User: The target is 2,4-dihydroxyhept-2-ene-1,7-dioic acid aldolase from Alphaproteobacteria.

Target sequence: METRLKSSATIPTTEAQRYMVQLCKHFGHKVPATFEGQEGRITFEMGEAAMRASPETLMIISQAADPEGLGRLEQVMASHLKRFAFREPDLAVDWRRGA

Starting minibinder: SREVVRESARIIRRLLEEGASREERNRVMREIIRRLKAAGYPPVPFEYLIGLVDSNEVDDDDLENVLDYLEYLLEQ

A model of the two together, with the target as the first chain:
């Protein structure tokens, strides 16, 4: 039985769709990644990231089987998002576990 | 150097304005990435393009994203 740990972040930005697509395209050469409309999904070995873009926010829900894998997934998603968001140096990704 | 950044931005603007075939977009982007790397510019935020160039999948949104970054660099 798989019990999945969850973590979520809601990032205020007007560039949410742009960043979501960049994340999916970036990882899609190594792992399954898809996007359509305002939704995206990346399936890593350690877990899965699901994204929803709105005009004012990017929501990311990360899931993994254990806390270490979840932590790695959180760091991978946040670090790459910050790289793509070069015009938003103050962009913060605040993860909330259990959401 | 900043000259490679200005030249690359000019080239991308022309591709977007005139329209370019898929093959031309990917060929030009491959060369721009090569030149920027040789001039010491970091591959991020360009990393996602490396695979797209290899698979001939660079689209106009990708060109606009690179142009935006090059313009950001020129503003610094």
């Amino acid at each position: 039985m798989e019990t999945r740990l969850k973590s979520s972040a809601t990032i205020p930005t007007t560039e949410a769709q742009r960043y979501m697509v960049q994340l999916c395209k970036h990882f899609g050469h190594k792992v399954p990644a898809t996007f359509e409309g305002q939704e995206g999904r990346i399936t890593f070995e350690m877990g899965e990231a699901a994204m929803r873009a709105s005009p004012e926010t990017l929501m990311i829900i990360s899931q993994a089987a254990d806390p270490e894998g979840l932590g790695r997934l959180e760091q991978v998603m946040a670090s790459h998002l910050k790289r793509f968001a070069f015009r938003e140096p103050d962009l913060a990704v605040d993860w909330r576990r259990g959401a | 150097s900043r000259e490679v950044v200005r030249e690359s931005a000019r080239i991308i603007r022309r591709l977007l304005e005139e329209g370019a075939s898929r093959e031309e977009r990917n060929r030009v982007m491959r060369e721009i990435i090569r030149r920027l790397k040789a001039a010491g510019y970091p591959p991020v935020p360009f990393e996602y393009l490396i695979g797209l160039v290899d698979s001939n999948e660079v689209d106009d949104d990708d060109l606009e994203n690179v142009l935006d970054y090059l313009e950001y660099l020129l503003e610094q």

Expert: All structures and binding outcomes here come from modeled complexes, so they are predicted rather than measured.

User: What does Y69E do to the binder?

Expert: Y69E is computed to be strongly unfavorable. Y69, on binder helix 4, lies against target F86. Glutamate still reaches that ring, but the pose shifts and contacts with target R83 and Q22 disappear. A charged group is probably a poor substitute for an aromatic one beside phenylalanine.

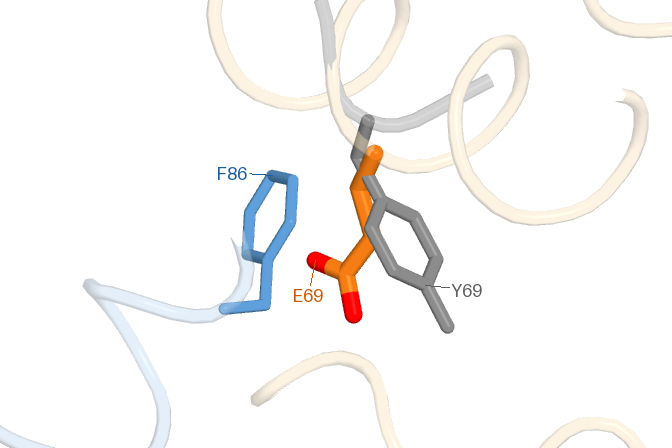
Y69E beside target F86, with the old side chain gray, the new one orange and target residues blue. The close-ups each come from a single predicted structure, whose polar contacts are dashed; a bond that most other predictions lack is treated as absent in the text.

User: What about D68G?

Expert: D68G is expected to reduce affinity. D68, also on helix 4, forms salt bridges with target R18 and R87, rests against F86 and R87, and makes a backbone hydrogen bond to R87. Glycine only grazes F86 and R87, with no charge to offer either arginine.

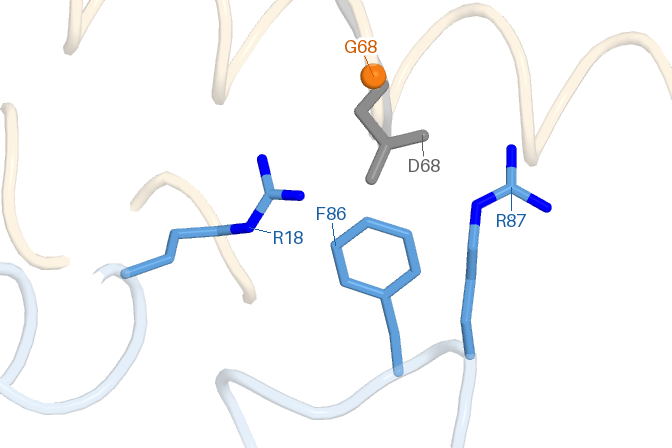
D68G with target R18, F86 and R87.

User: And Y72H?

Expert: Y72H leaves the prediction about level. The tyrosine on helix 4 touches target F86 and R87, while histidine keeps only F86, so that contact with R87 seems dispensable. The starting design remains the parent.

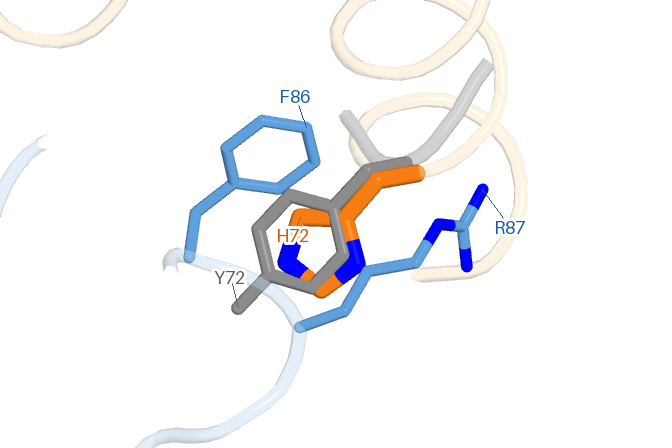
Y72H with target F86 and R87.

User: How does D61Q/N65V/Y72H fare?

Expert: D61Q/N65V/Y72H comes out ahead in the prediction and becomes the parent. All three sit on helix 4. D61 has no steady partner, whereas Q61 brushes target R18 and V21. V65 gives up asparagine's hydrogen bond to R18 but still leans on it, and H72 again touches only F86. Since Y72H is neutral alone, the gain probably involves the other two mutations, though their effects cannot be separated.

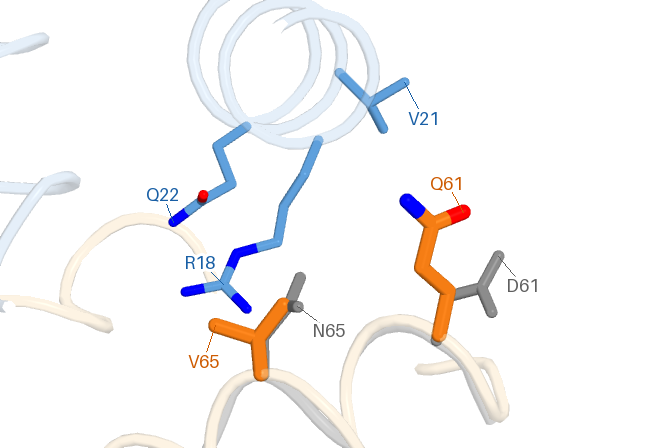
N65V and D61Q with target R18, V21 and Q22.

User: Does N56E matter?

Expert: N56E makes no real difference to predicted binding. Neither residue at this binder loop position steadily touches the target, so the added charge has no partner. The parent keeps N56.

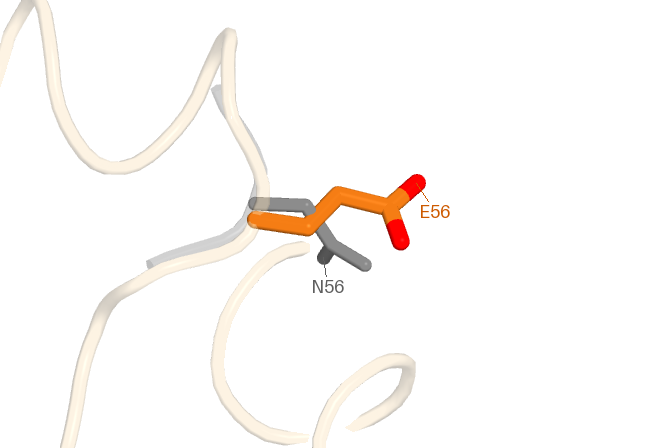
N56E, with no target residue close enough to be drawn.

User: What happens with D68H/E71A/E75L?

Expert: D68H/E71A/E75L is far less likely to bind, by the model. In the parent, D68 pairs with target R18 and R87, E75 pairs with R87, and E71 just reaches it. Stripping these acids from helix 4 plausibly leaves the arginines without partners. However, the mutant cannot be placed reliably on the target, and no single mutation can be blamed.

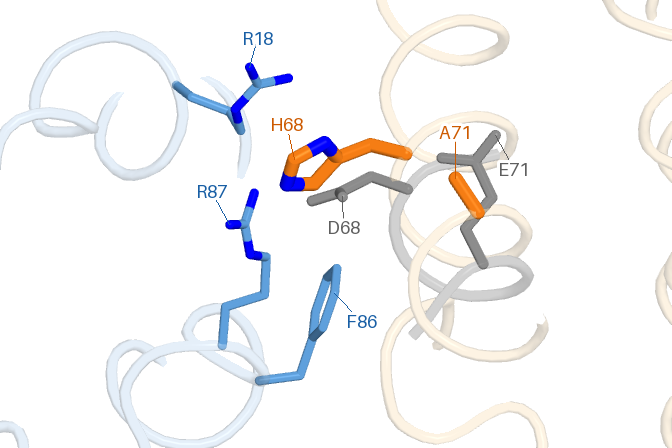
D68H and E71A with target R18, F86 and R87.

User: And H72L?

Expert: H72L is computed to be roughly neutral. Leucine keeps histidine's contact with target F86 and adds one with R87, suggesting that this position does not need a ring. H72 stays.

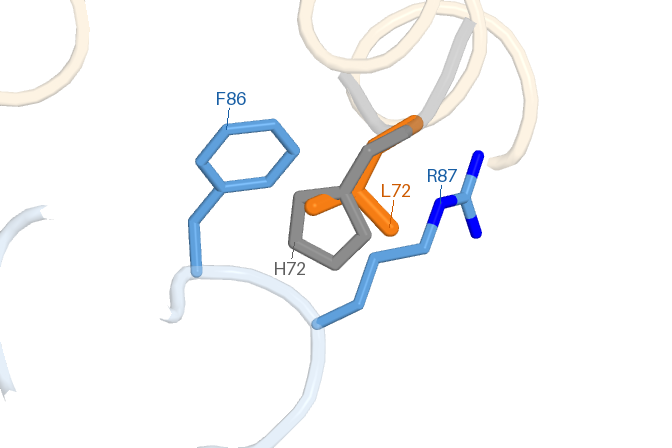
H72L with target F86 and R87.

User: What does Y48V do?

Expert: Y48V comes out behind in the prediction. From binder helix 3, Y48 nestles among target Q22, K25, H26 and F84. Valine reaches only H26 and is presumably too short to fill the space.

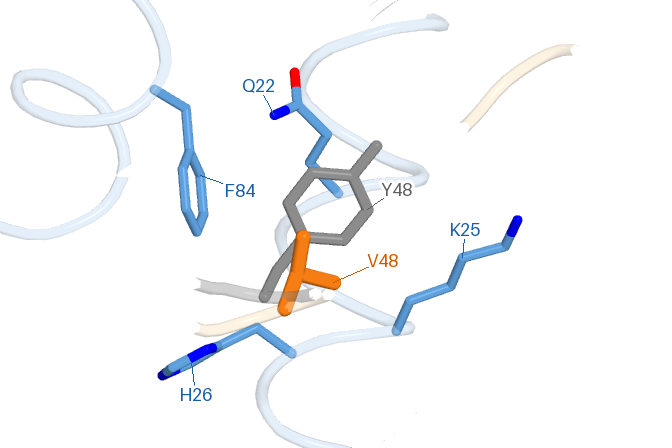
Y48V with target Q22, K25, H26 and F84.

User: And Y48F, at the same position?

Expert: With Y48F, expected affinity is about the same. Phenylalanine meets the same target residues as tyrosine, so the ring appears to matter more than the hydroxyl. The parent retains Y48.

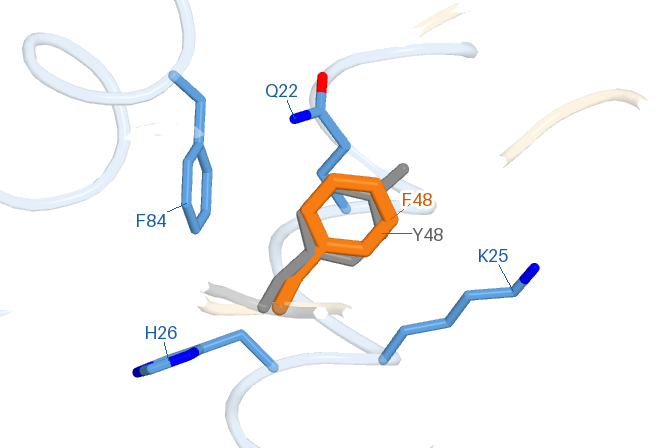
Y48F with target Q22, K25, H26 and F84.

User: How about E57L/E71I/E75F?

Expert: E57L/E71I/E75F is expected to reduce affinity sharply. Loop residue E57 only skims target H29, while L57 lies against target K30 and F44, with a backbone hydrogen bond to K30. On helix 4, I71 and F75 lose touch with the target, ending the salt bridge from E75 to R87. The pose shifts, separating binder Y48 from target F84 and binder L52 from target H29. The new contacts apparently cannot repay these losses, though no one mutation is shown to be responsible.

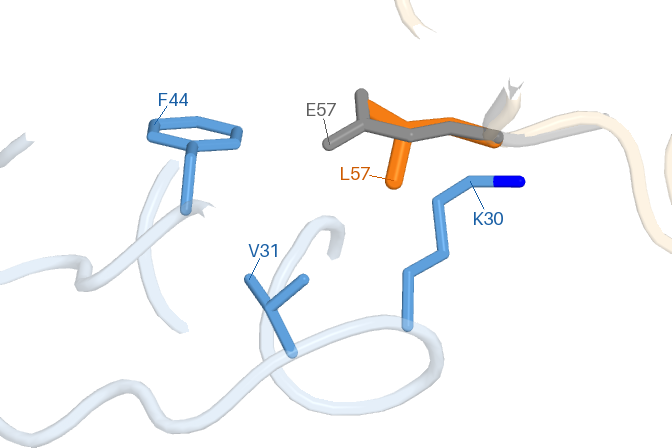
E57L with target K30, V31 and F44, the old binder laid onto the new pose.

User: What is the effect of D62E?

Expert: D62E is computed to be unfavorable. D62, on helix 4, forms a salt bridge with target K25. Glutamate keeps it and also lies along the lysine. Elsewhere, binder Q61 gains contact with target V21, while binder L52 loses K25. The longer acid may disturb the fit around the lysine, but the contacts give no clear explanation.

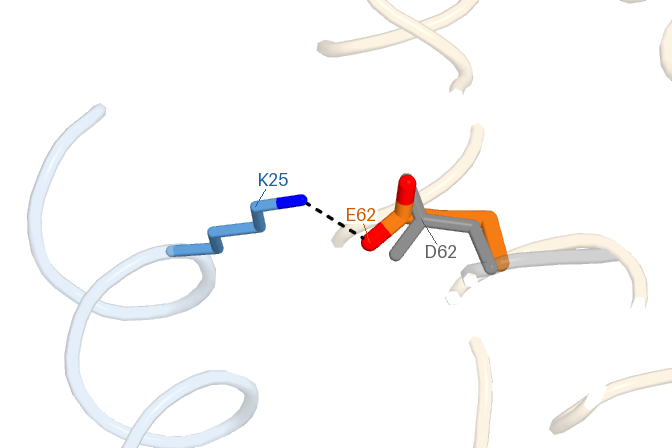
D62E with target K25.

User: And D62F?

Expert: D62F falls far behind in the prediction. The salt bridge to target K25 is gone, and phenylalanine finds no steady partner. Binder E47, Y48 and V65 also lose contact with target H26, K25 and R18, respectively. Taken with D62E, this suggests that both charge and length count here.

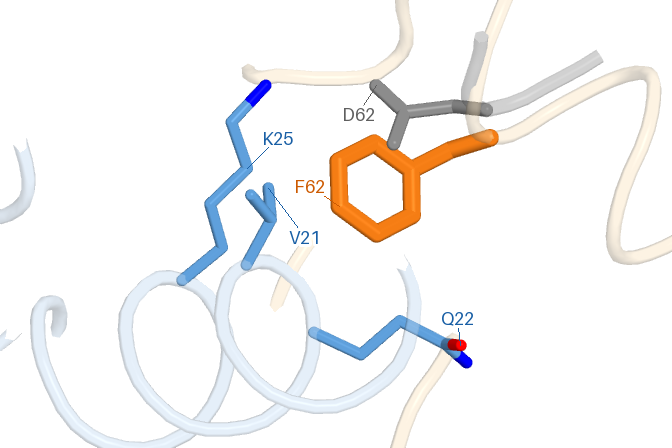
D62F with target V21, Q22 and K25.

User: What does D68G do in the current parent?

Expert: Here D68G is computed to be strongly unfavorable, a larger penalty than in the starting design. Glycine keeps the backbone hydrogen bond to target R87 but loses both salt bridges and the side-chain packing. A new hydrogen bond from binder Q61 to target Q17 evidently does not compensate.

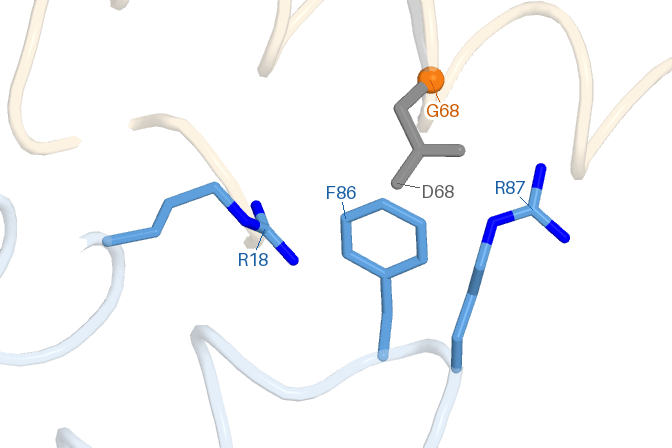
D68G with target R18, F86 and R87.

User: What about H72D?

Expert: By the model, H72D is much less likely to bind. Aspartate keeps the contact with target F86 and even adds a salt bridge to R87, so the contacts alone do not explain this. Tyrosine, histidine and leucine are all tolerated, so perhaps a charge is costly beside F86, or repels binder D68 and E75.

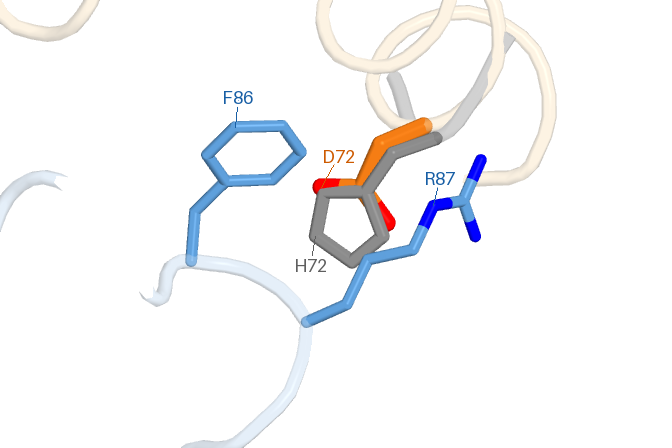
H72D with target F86 and R87.

User: And E47D?

Expert: E47D is expected to enhance affinity, and it joins the parent. E47, on helix 3, touches target H26 and forms a salt bridge with R83. Aspartate only just reaches R83, but binder Y48 gains a hydrogen bond to target Q22. The shorter side chain may let its neighbor settle better, and that salt bridge appears unnecessary.

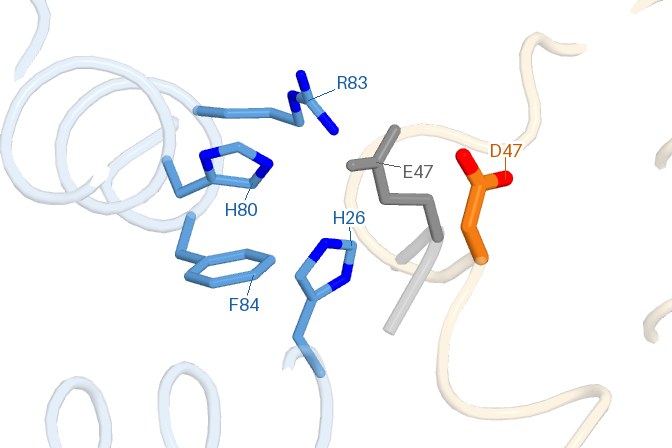
E47D with target H26, H80, R83 and F84.

User: How does D68W do?

Expert: The prediction puts D68W far behind. Tryptophan keeps aspartate's contacts with target R18, F86 and R87, including the backbone hydrogen bond, and extends to E15 and Y19. Binder H72 also gains contact with R87. Yet both salt bridges vanish, and as with glycine, the missing charge is the likely cost.

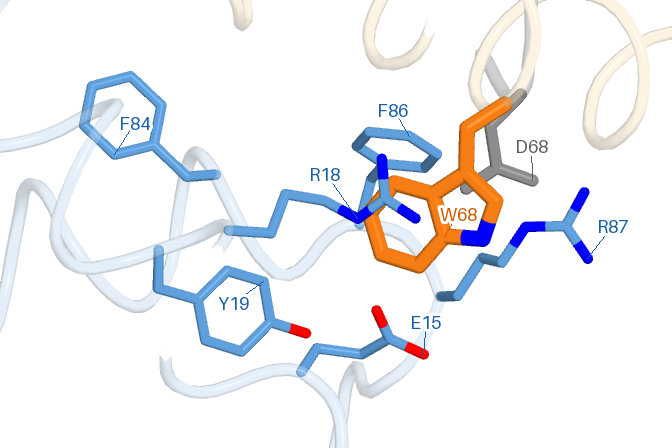
D68W with target E15, R18, Y19, F84, F86 and R87.

User: What about V65L?

Expert: V65L is expected to lower affinity substantially. Both side chains sit against target R18 and Q22, but with leucine, binder Y48 loses its hydrogen bond to Q22. The extra bulk may crowd this spot, though the small change in contacts hardly accounts for so large a drop.

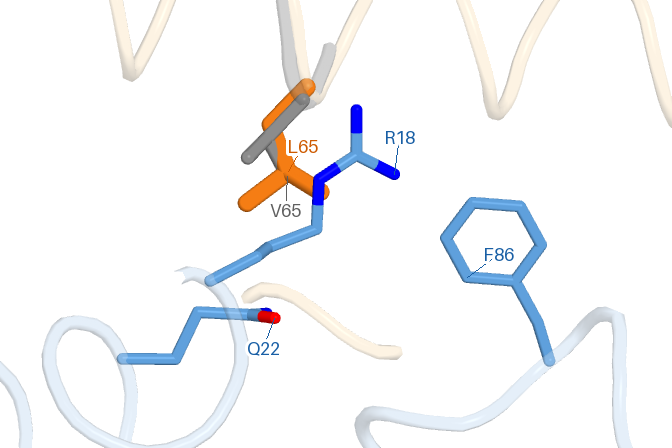
V65L with target R18, Q22 and F86.

User: And G51F?

Expert: G51F is computed to be favorable and is carried forward. Glycine on helix 3 scarcely reaches target H29, whereas phenylalanine rests against it. The ring probably supplies packing for the histidine where there was almost none.

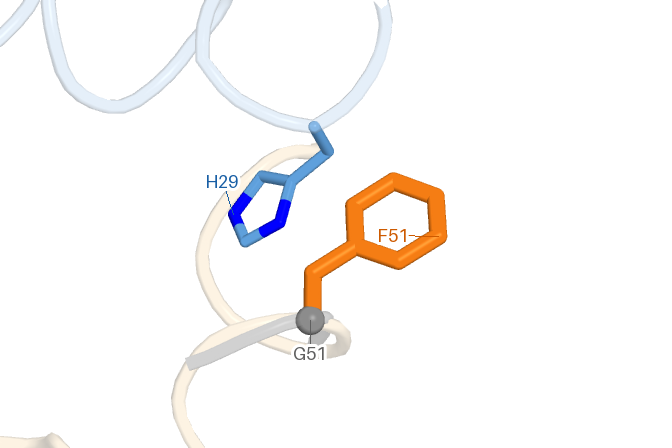
G51F with target H29.

User: Which design is best overall?

Expert: The one carrying E47D/G51F/D61Q/N65V/Y72H comes out far ahead of the start in the prediction, with a confidently modeled interface.

Its sequence is: SREVVRESARIIRRLLEEGASREERNRVMREIIRRLKAAGYPPVPFDYLIFLVDSNEVDDQDLEVVLDYLEHLLEQ

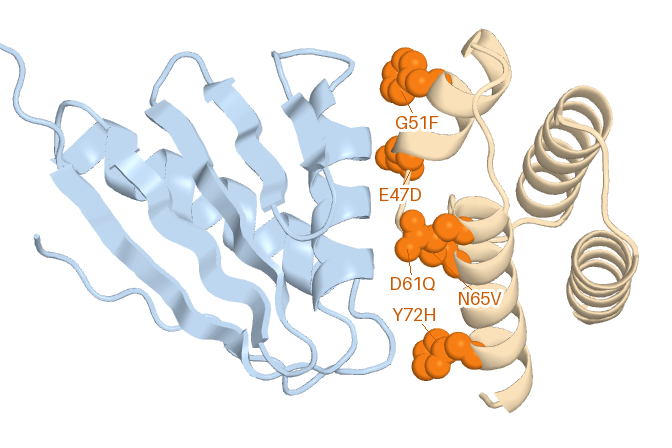
The whole final complex, target pale blue and binder pale orange, with side chains that differ from the start as orange spheres.

User: What does this target want from a binder?

Expert: The predictions favor short acids facing its basic residues: binder D68 between target R18 and R87, and binder D62 at target K25. Binder D59 and E75 add salt bridges to K25 and R87, respectively, though neither is tested alone.

They also favor aromatic rings at binder position 48, among target Q22, K25, H26 and F84, at 51 against target H29, and at 69 against target F86. Binder position 72, also beside F86, accepts tyrosine, histidine or leucine. Compact side chains suit the binder at 47 and 65, with aspartate preferred to glutamate and valine to leucine.

The predictions argue against replacing D62 or D68, shrinking the ring at 48, or putting acids at 69 or 72 beside target F86. Extra contacts or an added salt bridge do not by themselves improve predicted binding.